The binder, an antibody Fv, covered a stretch of β-strands on an acetyltransferase, together with neighboring loops and the edges of nearby helices. This surface mixes hydrophobic side chains with acidic ones and exposed backbone. All structures were computed, and every effect on binding reflects a model's judgment of the interface, not a measurement.

Target: MEIRNITPHFKQNNHSLIQSKLVESYYLTREDIYNDYYNWNLYGMFDNDTLLCSCAIEKHNELVFMKRFVMVGEHGKGYFKQMVSLIIKEEPHICLTIDKDNIKVANILDELGFINVGDVTDRTGKYTYELYQGGRV

Starting design: VH: EVQLVESGGGLVQPDGSLRLSCAVSGYSIDDINELNWIRQTPGKGLEWVASVYRKGKTYYNPSVKGRITISRDGSKNTFYLQMNSLRAEDTAVYYCAKLLKGSDGKLRSVWGQGTLVTVSS VL: DIQLTQSPSSLSASVGDRVTITCRASKSVNIKGVNWLNWYQQKPGRAPKLLIYAASRLASGVPSRFSGSGSGTHFTLTISSLQPEDFATYYCQQYSIYPRTFGQGTKVEIK

Backbone model:
């Protein structure tokens, strides 16, 4: 398994497959997706040349946000955890935002060394997690 | 147990140089996500000096940029703060510090006890 | 740069008092719904200690009488019932953008 920056491949690869998954999973317009790809780096996790999943990386000052996770390969294979594990090797200060009720992903992030930094009074229904992989306990 | 110990402070003349050490125990410096240097003076309080990330990326306060650099020695599990062209305003207690995720899923901080740098004419 | 201004600079209080300290930022410290603001406690001769992170989250081992609130540019640290060990200087700190900056501190003294 390896991570590749597929932003340069945006014009060359079958971008439409990722677009279809983004529309389906996030209810995005194609204009939204086009604007996202213009401003963000796109990463894919590959088994040899087979794309298994993708996400986007948005940088905001010193903070780095992993967004728009899309499963292309078979569900139930732990590809989300594998992808995050590979990305944190390259992005030491990464954040993710997930729905408050997504306990499965929250547990994965906890195992990987993330800390909940979301405001419990916030009405968005989401928590943000930040990687604090600076120590062992 | 993770511990940080600063050393290398002392009296130095203006335009002099000094190297501070932050010895780390209980954790490999190759696994540290972020280590911070913070200094404190009675007049200016706490001031962030510099940070270094796991991949070696460094950030410096503009007030010290060009005069201060961070290096490391993995065999001694130690970070260094090289301070050059020292000025009176660099007189402070220097701390190294980092945040850790506790077993309860909450953050805690680890600081050294500090090392005093005095720049006197 | 984001400047942080604390109020008051010092206060005198008795054990059992409710104490409120404010921190005002020159620019918002909110990025993507998170307020990147910490509170630290420092006793004389000691290094600072993290009390609150992300504006409202209690650090490990910190008593529940401490709380943080606020968003954007206005933040408060509250001690609901001041204890003898709480006489110290308190600092807010932002880490939303470089350079990271601290407030000037608020000294809490015994009355």
């Amino acid at each position: 398994m390896e991570i590749r920056n597929i932003t340069p491949h945006f014009k060359q690869n079958n971008h439409s497959l990722i677009q279809s998954k983004l529309v389906e999973s996030y209810y995005l317009t194609r204009e939204d997706i086009y604007n996202d790809y213009y401003n963000w780096n796109l990463y894919g996790m590959f088994d040899n040349d087979t794309l298994l999943c993708s996400c986007a990386i948005e940088k905001h000052n010193e903070l780095v946000f992993m967004k728009r996770f899309v499963m292309v390969g078979e569900h139930g294979k732990g590809y989300f955890k594998q992808m995050v594990s590979l990305i944190i090797k390259e992005e030491p200060h990464i954040c993710l935002t997930i729905d408050k009720d997504n306990i499965k992903v929250a547990n994965i992030l906890d195992e990987l060394g993330f800390i909940n930094v979301g405001d419990v009074t916030d009405r968005t229904g989401k928590y943000t997690y930040e990687l604090y992989q600076g120590g062992r306990v | 147990e993770v511990q940080l110990v600063e050393s290398g402070g002392g009296l130095v003349q203006p335009d002099g140089s000094l190297r501070l050490s932050c010895a780390v125990s209980g954790y490999s410096i190759d696994d540290i996500n972020e280590l911070n240097w913070i200094r404190q003076t009675p007049g200016k309080g706490l001031e962030w000096v510099a940070s270094v990330y796991r991949k070696g990326k460094t950030y410096y306060n503009p007030s010290v940029k060009g005069r201060i650099t961070i290096s490391r020695d993995g065999s001694k599990n130690t970070f260094y703060l090289q301070m050059n062209s020292l000025r009176a305003e660099d007189t402070a207690v220097y701390y190294c510090a980092k945040l850790l995720k506790g077993s309860d899923g909450k953050l805690r901080s680890v600081w050294g006890q500090g090392t005093l740098v005095t720049v006197s004419s | 740069d984001i400047q942080l201004t604390q109020s008051p600079s010092s206060l005198s209080a008795s054990v059992g008092d409710r104490v409120t300290i404010t921190c005002r930022a020159s620019k918002s410290v909110n990025i993507k719904g998170v307020n990147w603001l910490n509170w630290y406690q420092q006793k004389p001769g000691r290094a600072p200690k993290l009390l609150i992170y992300a504006a409202s989250r209690l650090a490990s081992g910190v008593p529940s009488r401490f709380s943080g609130s606020g968003s954007g540019t206005h933040f408060t640290l509250t001690i609901s019932s001041l204890q003898p060990e709480d006489f110290a200087t308190y600092y807010c700190q932002q880490y939303s953008i470089y350079p990271r900056t601290f407030g000037q501190g608020t000294k809490v003294e015994i009355k």

Binder residues are marked HC (heavy chain) or LC (light chain) and numbered sequentially along each chain, not by an antibody scheme. Unmarked residues are the target's. Each design was built on, and compared with, the best so far, called the working design.

## Design 1: HC K101→L/G102→Y

In CDR-H3, HC K101 formed a salt bridge with D110, hydrogen-bonded to the backbone of D110 and F114, and lay against G113 and I115. HC G102 had no stable contact. The double replacement was predicted to be strongly deleterious and was dropped. The model could not place this binder reliably. Leucine cannot supply lysine's charge or side-chain hydrogen bonds, but a bulky tyrosine in place of glycine may also have disturbed the loop.

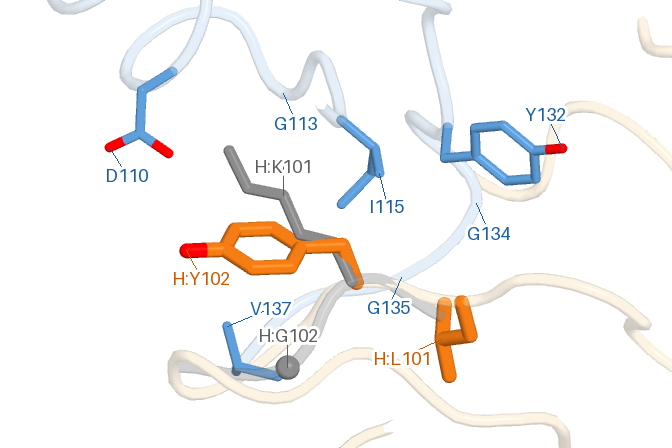
HC K101→L/G102→Y laid onto the earlier design's pose near D110, G113 and I115, with old side chains gray, new ones orange and target residues blue. The close-ups each come from a single predicted structure, whose polar contacts are dashed; the discussion ignores those that don't recur across predictions.

## Design 2: HC Y27→E

HC Y27, in CDR-H1, only grazed Q133. Its replacement was predicted to be neutral, and the starting design stayed. The glutamate made no lasting contact, suggesting a peripheral position. Elsewhere, HC E34 gained a hydrogen bond to H93, and HC K55 traded its bond to the K89 backbone for a salt bridge with E90.

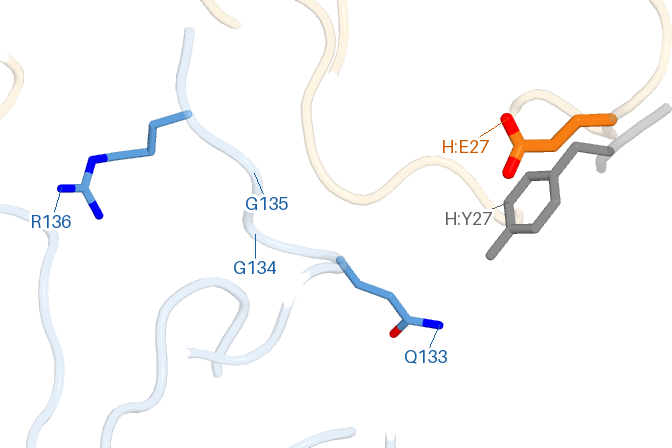
HC Y27→E with target Q133, G135 and R136.

## Design 3: LC I97→P

LC I97, in CDR-L3, rested on N61 in a target loop. The proline variant was a better predicted binder and became the working design. Proline kept that contact, while neighboring LC S96 gained a hydrogen bond to E62 and packing against L63. HC N33 also bonded to the L131 backbone. Proline restricts backbone rotation, so it may have held CDR-L3 in a shape that suited this loop.

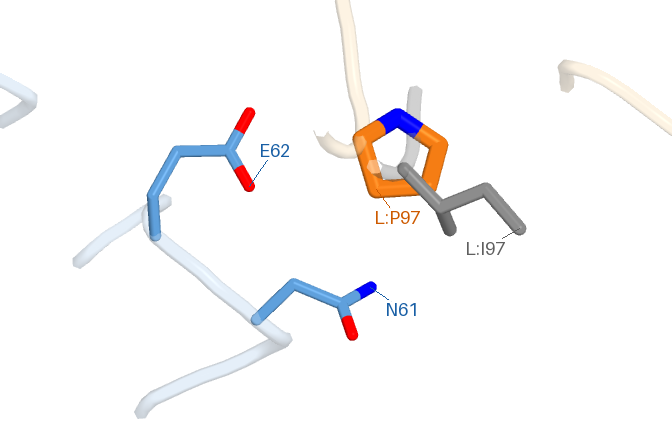
LC I97→P with target N61 and E62.

## Design 4: HC S109→V/LC Y95→S

HC S109 had no regular contact with the target, while LC Y95, in CDR-L3, lay against Y132. By the model, this design was more likely to bind, and both replacements were carried forward.

HC V109 stayed clear of the target and LC S95 merely brushed E62, but the pose shifted. HC E34 gained a salt bridge with R136, HC L99 moved from Y132 onto R136, and HC N33 packed on G135. Hydrogen bonds from HC N33 to the L131 backbone and HC R54 to the I88 backbone were lost. Removing the large ring may have allowed the new fit, though neither replacement was tried alone.

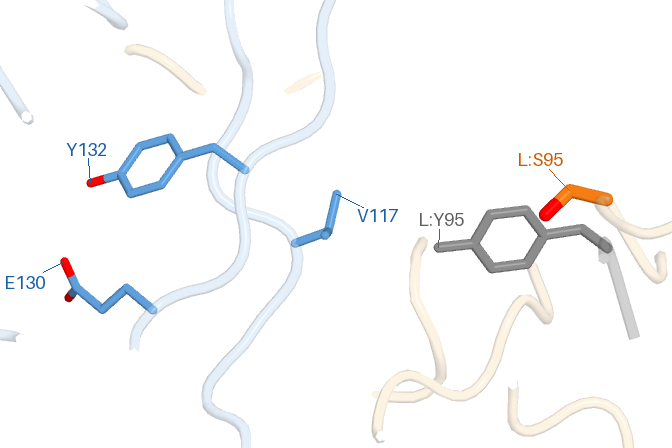
LC Y95→S with target V117, E130 and Y132.

## Design 5: HC L107→F

HC L107, in CDR-H3, lightly touched I115 and V137. Phenylalanine gave a poorer predicted binder and was not kept. The ring packed on I115, while LC W36 gained contact with C95 and LC Y53 with V117. These added contacts did not explain the decline.

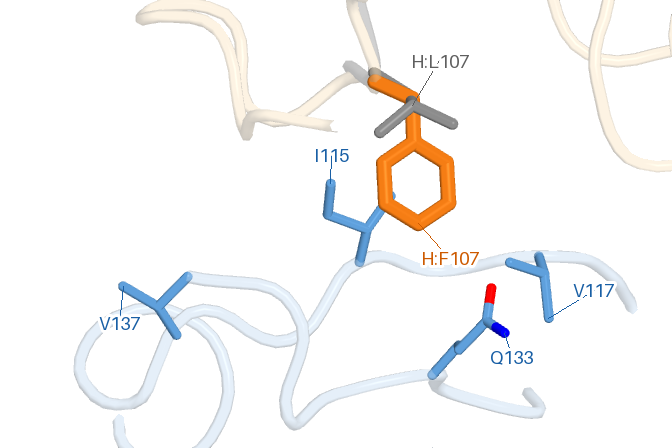
HC L107→F with target I115, V117 and V137.

## Design 6: LC Y98→N

LC Y98, in CDR-L3, packed against E62 and H93, hydrogen-bonding to H93 and, through its backbone, to E62. The model rated the variant less likely to bind, so tyrosine stayed. Asparagine preserved the E62 contacts and bonded to R136, but no longer reached H93. The salt bridge from HC E34 to R136 also disappeared, despite new heavy-chain contacts with V137. The longer aromatic side chain probably spanned the E62 and H93 loops better.

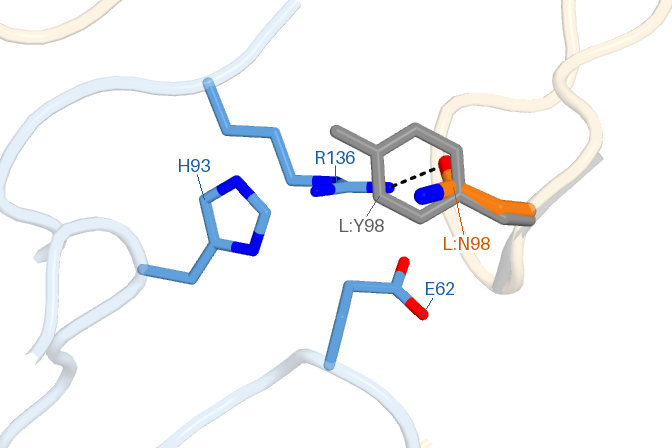
LC Y98→N with target E62, H93 and R136.

## Design 7: LC I31→M/A54→L

LC I31, in CDR-L1, sat on the patch formed by H60, L63 and F65, and LC A54, in CDR-L2, sat on V117. The result was a much poorer predicted binder and was discarded. No reliable pose emerged. Leucine may have been too large beside V117, or flexible methionine may have fitted the patch less well than branched isoleucine.

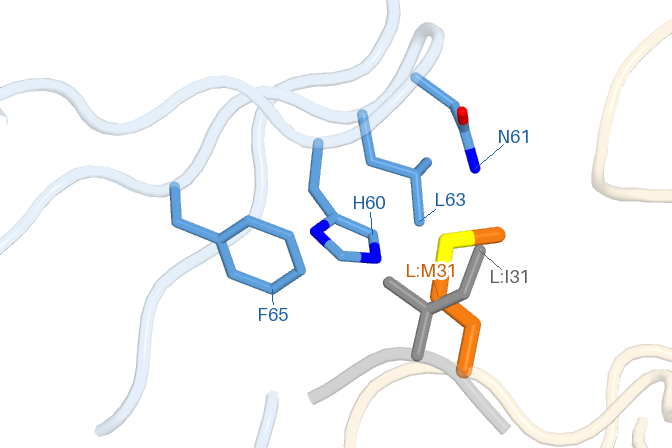
LC I31→M with target H60, L63 and F65.

## Design 8: HC L107→F/LC V34→L

HC L107 skimmed I115 and V137, and LC V34, in CDR-L1, packed against V117 and L131. This pair was predicted to be deleterious and was set aside. HC F107 again lay on I115 and LC L34 kept valine's partners, but LC I31 lost contact with F65. Since the phenylalanine had already lowered the prediction alone, the leucine evidently did not rescue it, and its own effect remained unclear.

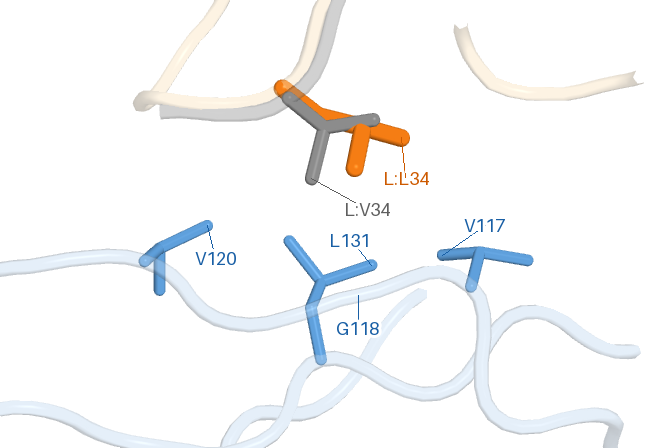
LC V34→L with target V117, V120 and L131.

## Design 9: LC K32→R/A54→Y

LC K32, in CDR-L1, formed a salt bridge with E58 and lay over H60 and F65, close to the like charge of K67. LC A54 touched V117. The variant was far less likely to bind, by the model, and the working design stood.

Arginine reproduced lysine's contacts, while tyrosine reached beyond V117 to V137 and the R136 backbone. The pose moved, breaking the salt bridge from HC E34 to R136 and the bonds from HC K101 to the D110 and F114 backbone. Together with design 7, this suggested little room at LC position 54, although both designs carried another replacement.

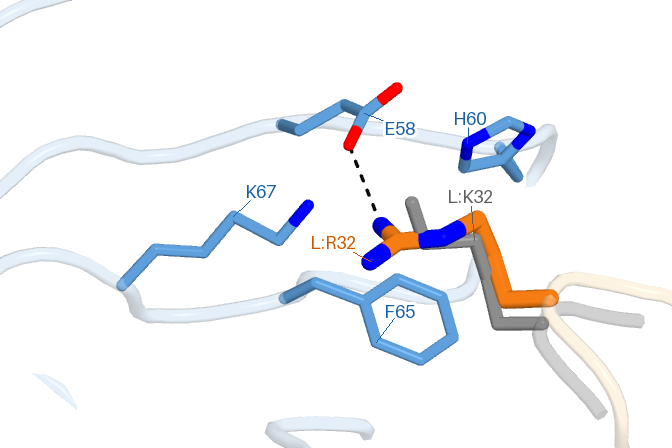
LC K32→R with target E58, H60, F65 and K67.

## Design 10: LC Y53→R/S96→N

The framework residue LC Y53 packed on I115, while LC S96 hydrogen-bonded to E62 and touched L63. Replacing both was predicted to be strongly deleterious, and neither change was retained. Arginine left I115 for a salt bridge with E130 and a bond to the R136 backbone. Asparagine kept L63 but lost E62. In the shifted pose, HC E34 lost its salt bridge and HC K101 its bond to the D110 backbone, so the new charge pair may have come at the expense of the existing fit.

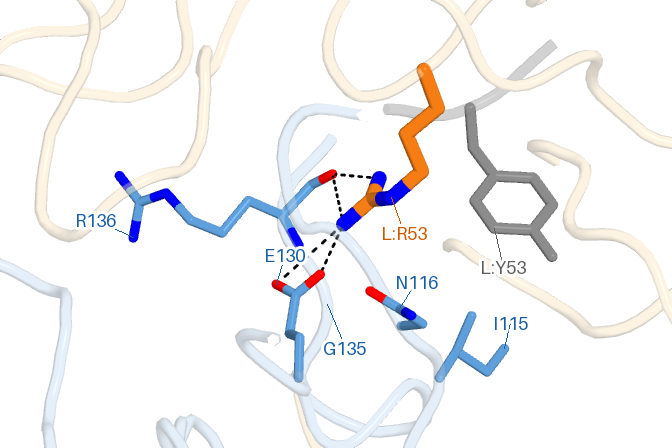
LC Y53→R with target I115, E130 and R136.

## Design 11: HC K101→S/LC S96→L

HC K101 held D110 and the F114 backbone and packed against I115 and V137. LC S96 bonded to E62 beside L63. The variant was a far poorer predicted binder and was left behind. The short HC S101 scarcely reached I115, and LC L96 touched L63 but had no hydroxyl to offer E62. Either loss of polar contacts could account for the drop, in line with designs 1 and 10.

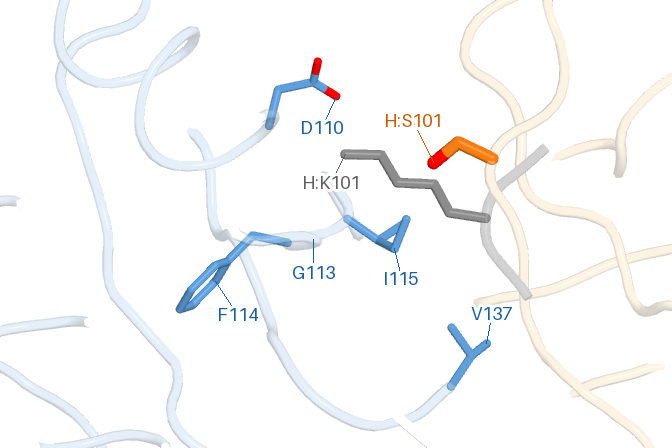
HC K101→S with target D110, F114 and I115.

## Design 12: HC E34→A/L99→E

HC E34, in CDR-H1, and HC L99, in CDR-H3, both packed on R136, with the glutamate also forming a salt bridge. The pair was predicted to be neutral, leaving the working design unchanged. HC A34 still touched R136, and HC E99 took over the salt bridge. The acidic partner could apparently come from either loop.

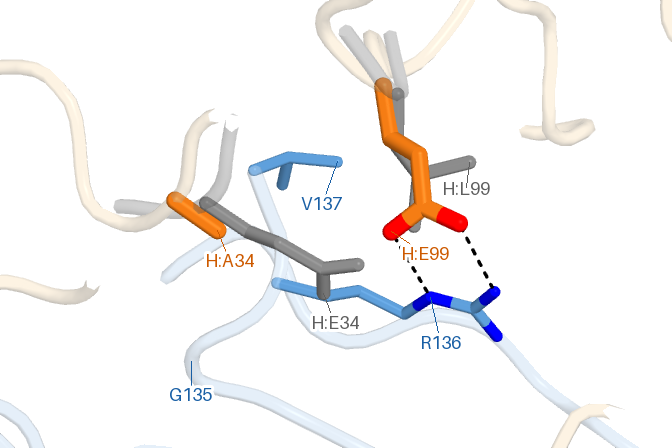
HC E34→A/L99→E with target G135, R136 and V137.

## Design 13: LC Y53→V

LC Y53 rested its ring on I115. With valine there, the design was less likely to bind according to the model, and it was not adopted. Valine made no stable target contact, and HC E34 lost its salt bridge with R136, although LC W36 picked up C95. Hydrophobic character alone seemed insufficient without the ring's reach to I115.

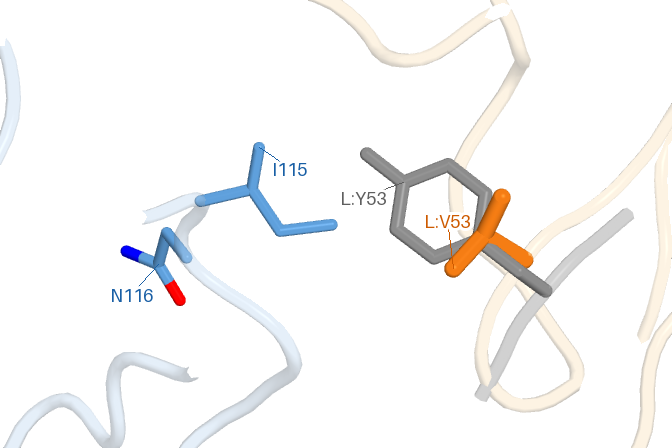
LC Y53→V with target I115 and N116.

## Design 14: HC N33→Y

HC N33, in CDR-H1, lay along G135, R136 and V137 and hydrogen-bonded to the V137 backbone. Tyrosine was about equally likely to bind, by the model, so asparagine remained. The ring kept G135 and V137 and added I88, but gave up R136 and the hydrogen bond. New packing may have offset those losses.

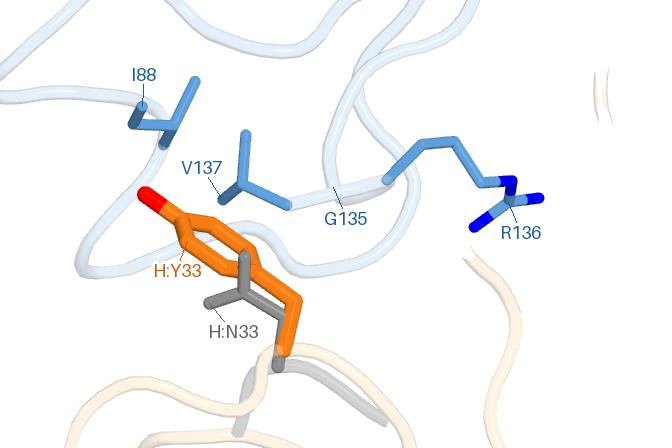
HC N33→Y with target I88, G135, R136 and V137.

## Design 15: HC Y53→N/LC V34→Y

HC Y53, in CDR-H2, packed on P92 and H93 and hydrogen-bonded to H93. LC V34 lay against V117 and L131. These replacements gave a much poorer predicted binder and were rejected. HC N53 retained only P92, and LC Y34 only V117. The pose changed, and HC E34 turned from R136 to H93 while HC L99 also left R136. Shrinking one side chain or enlarging the other could have unseated the binder.

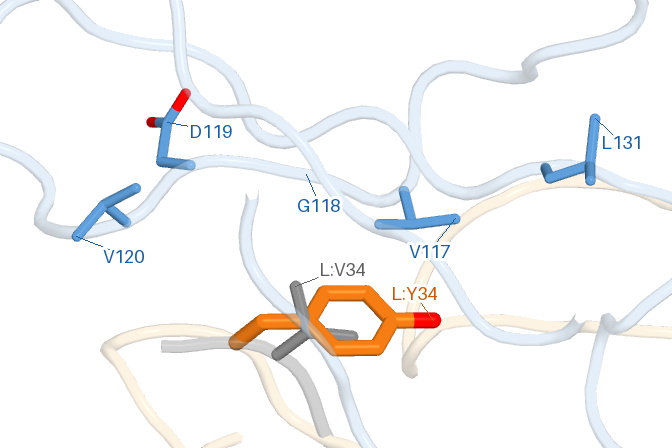
LC V34→Y with target V117, V120 and L131.

## Design 16: HC L99→F/LC Y53→D

HC L99 packed on R136, and LC Y53 on I115. The combination was predicted to be strongly deleterious and was not taken forward. Phenylalanine spread over G135, R136 and V137, while aspartate had no lasting contact. As the pose shifted, HC E34 lost its salt bridge and HC K101 its bond to the F114 backbone. Losing the I115 contact probably contributed, as with valine and arginine at LC position 53, but the phenylalanine's share was unresolved.

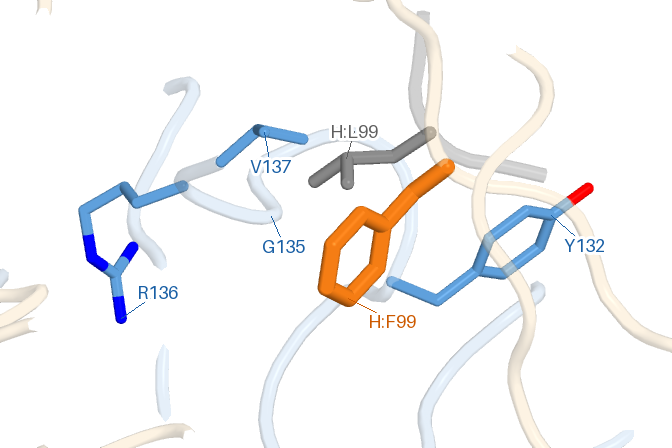
HC L99→F with target Y132, G135, R136 and V137.

## What the target wants

Design 4 was the best overall, carrying LC I97→P and HC S109→V/LC Y95→S. It was a far better predicted binder than the start, with a confidently modelled interface.

Final design: VH: EVQLVESGGGLVQPDGSLRLSCAVSGYSIDDINELNWIRQTPGKGLEWVASVYRKGKTYYNPSVKGRITISRDGSKNTFYLQMNSLRAEDTAVYYCAKLLKGSDGKLRVVWGQGTLVTVSS VL: DIQLTQSPSSLSASVGDRVTITCRASKSVNIKGVNWLNWYQQKPGRAPKLLIYAASRLASGVPSRFSGSGSGTHFTLTISSLQPEDFATYYCQQSSPYPRTFGQGTKVEIK

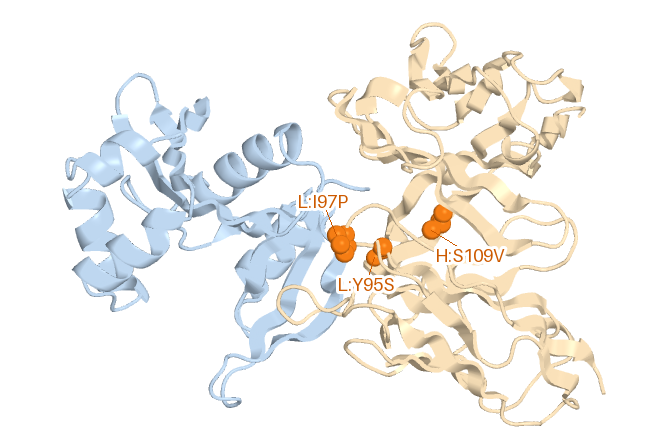
The whole final complex, with the target pale blue, the binder pale orange and side chains that differ from the start as orange spheres.

The predictions favor aromatic reach at LC Y53 for I115 and at LC Y98 for E62 and H93, along with proline at LC position 97 against N61. Single replacements supported each of these. They also favor an acid facing R136, from HC position 34 or 99.

Evidence from paired replacements points to keeping the long, positive HC K101 at D110 and F114, the small hydroxyl of LC S96 at E62, and the ring of HC Y53 on P92 and H93. It likewise favors compact hydrophobic residues on the strands, with LC I31 on H60, L63 and F65, and LC V34 and LC A54 on V117. LC S95 and HC V109 were favored as a pair. LC K32 at E58 and LC R57 at N116 also belonged to the interface, but their individual worth was not established. HC positions 27 and 33 tolerated the replacements tried.

The predictions argue against phenylalanine at HC position 107 and, more tentatively, against bulk at LC position 54. New contacts were a poor guide on their own, especially when they came with a shifted pose that cost the polar contacts at D110, F114 or R136.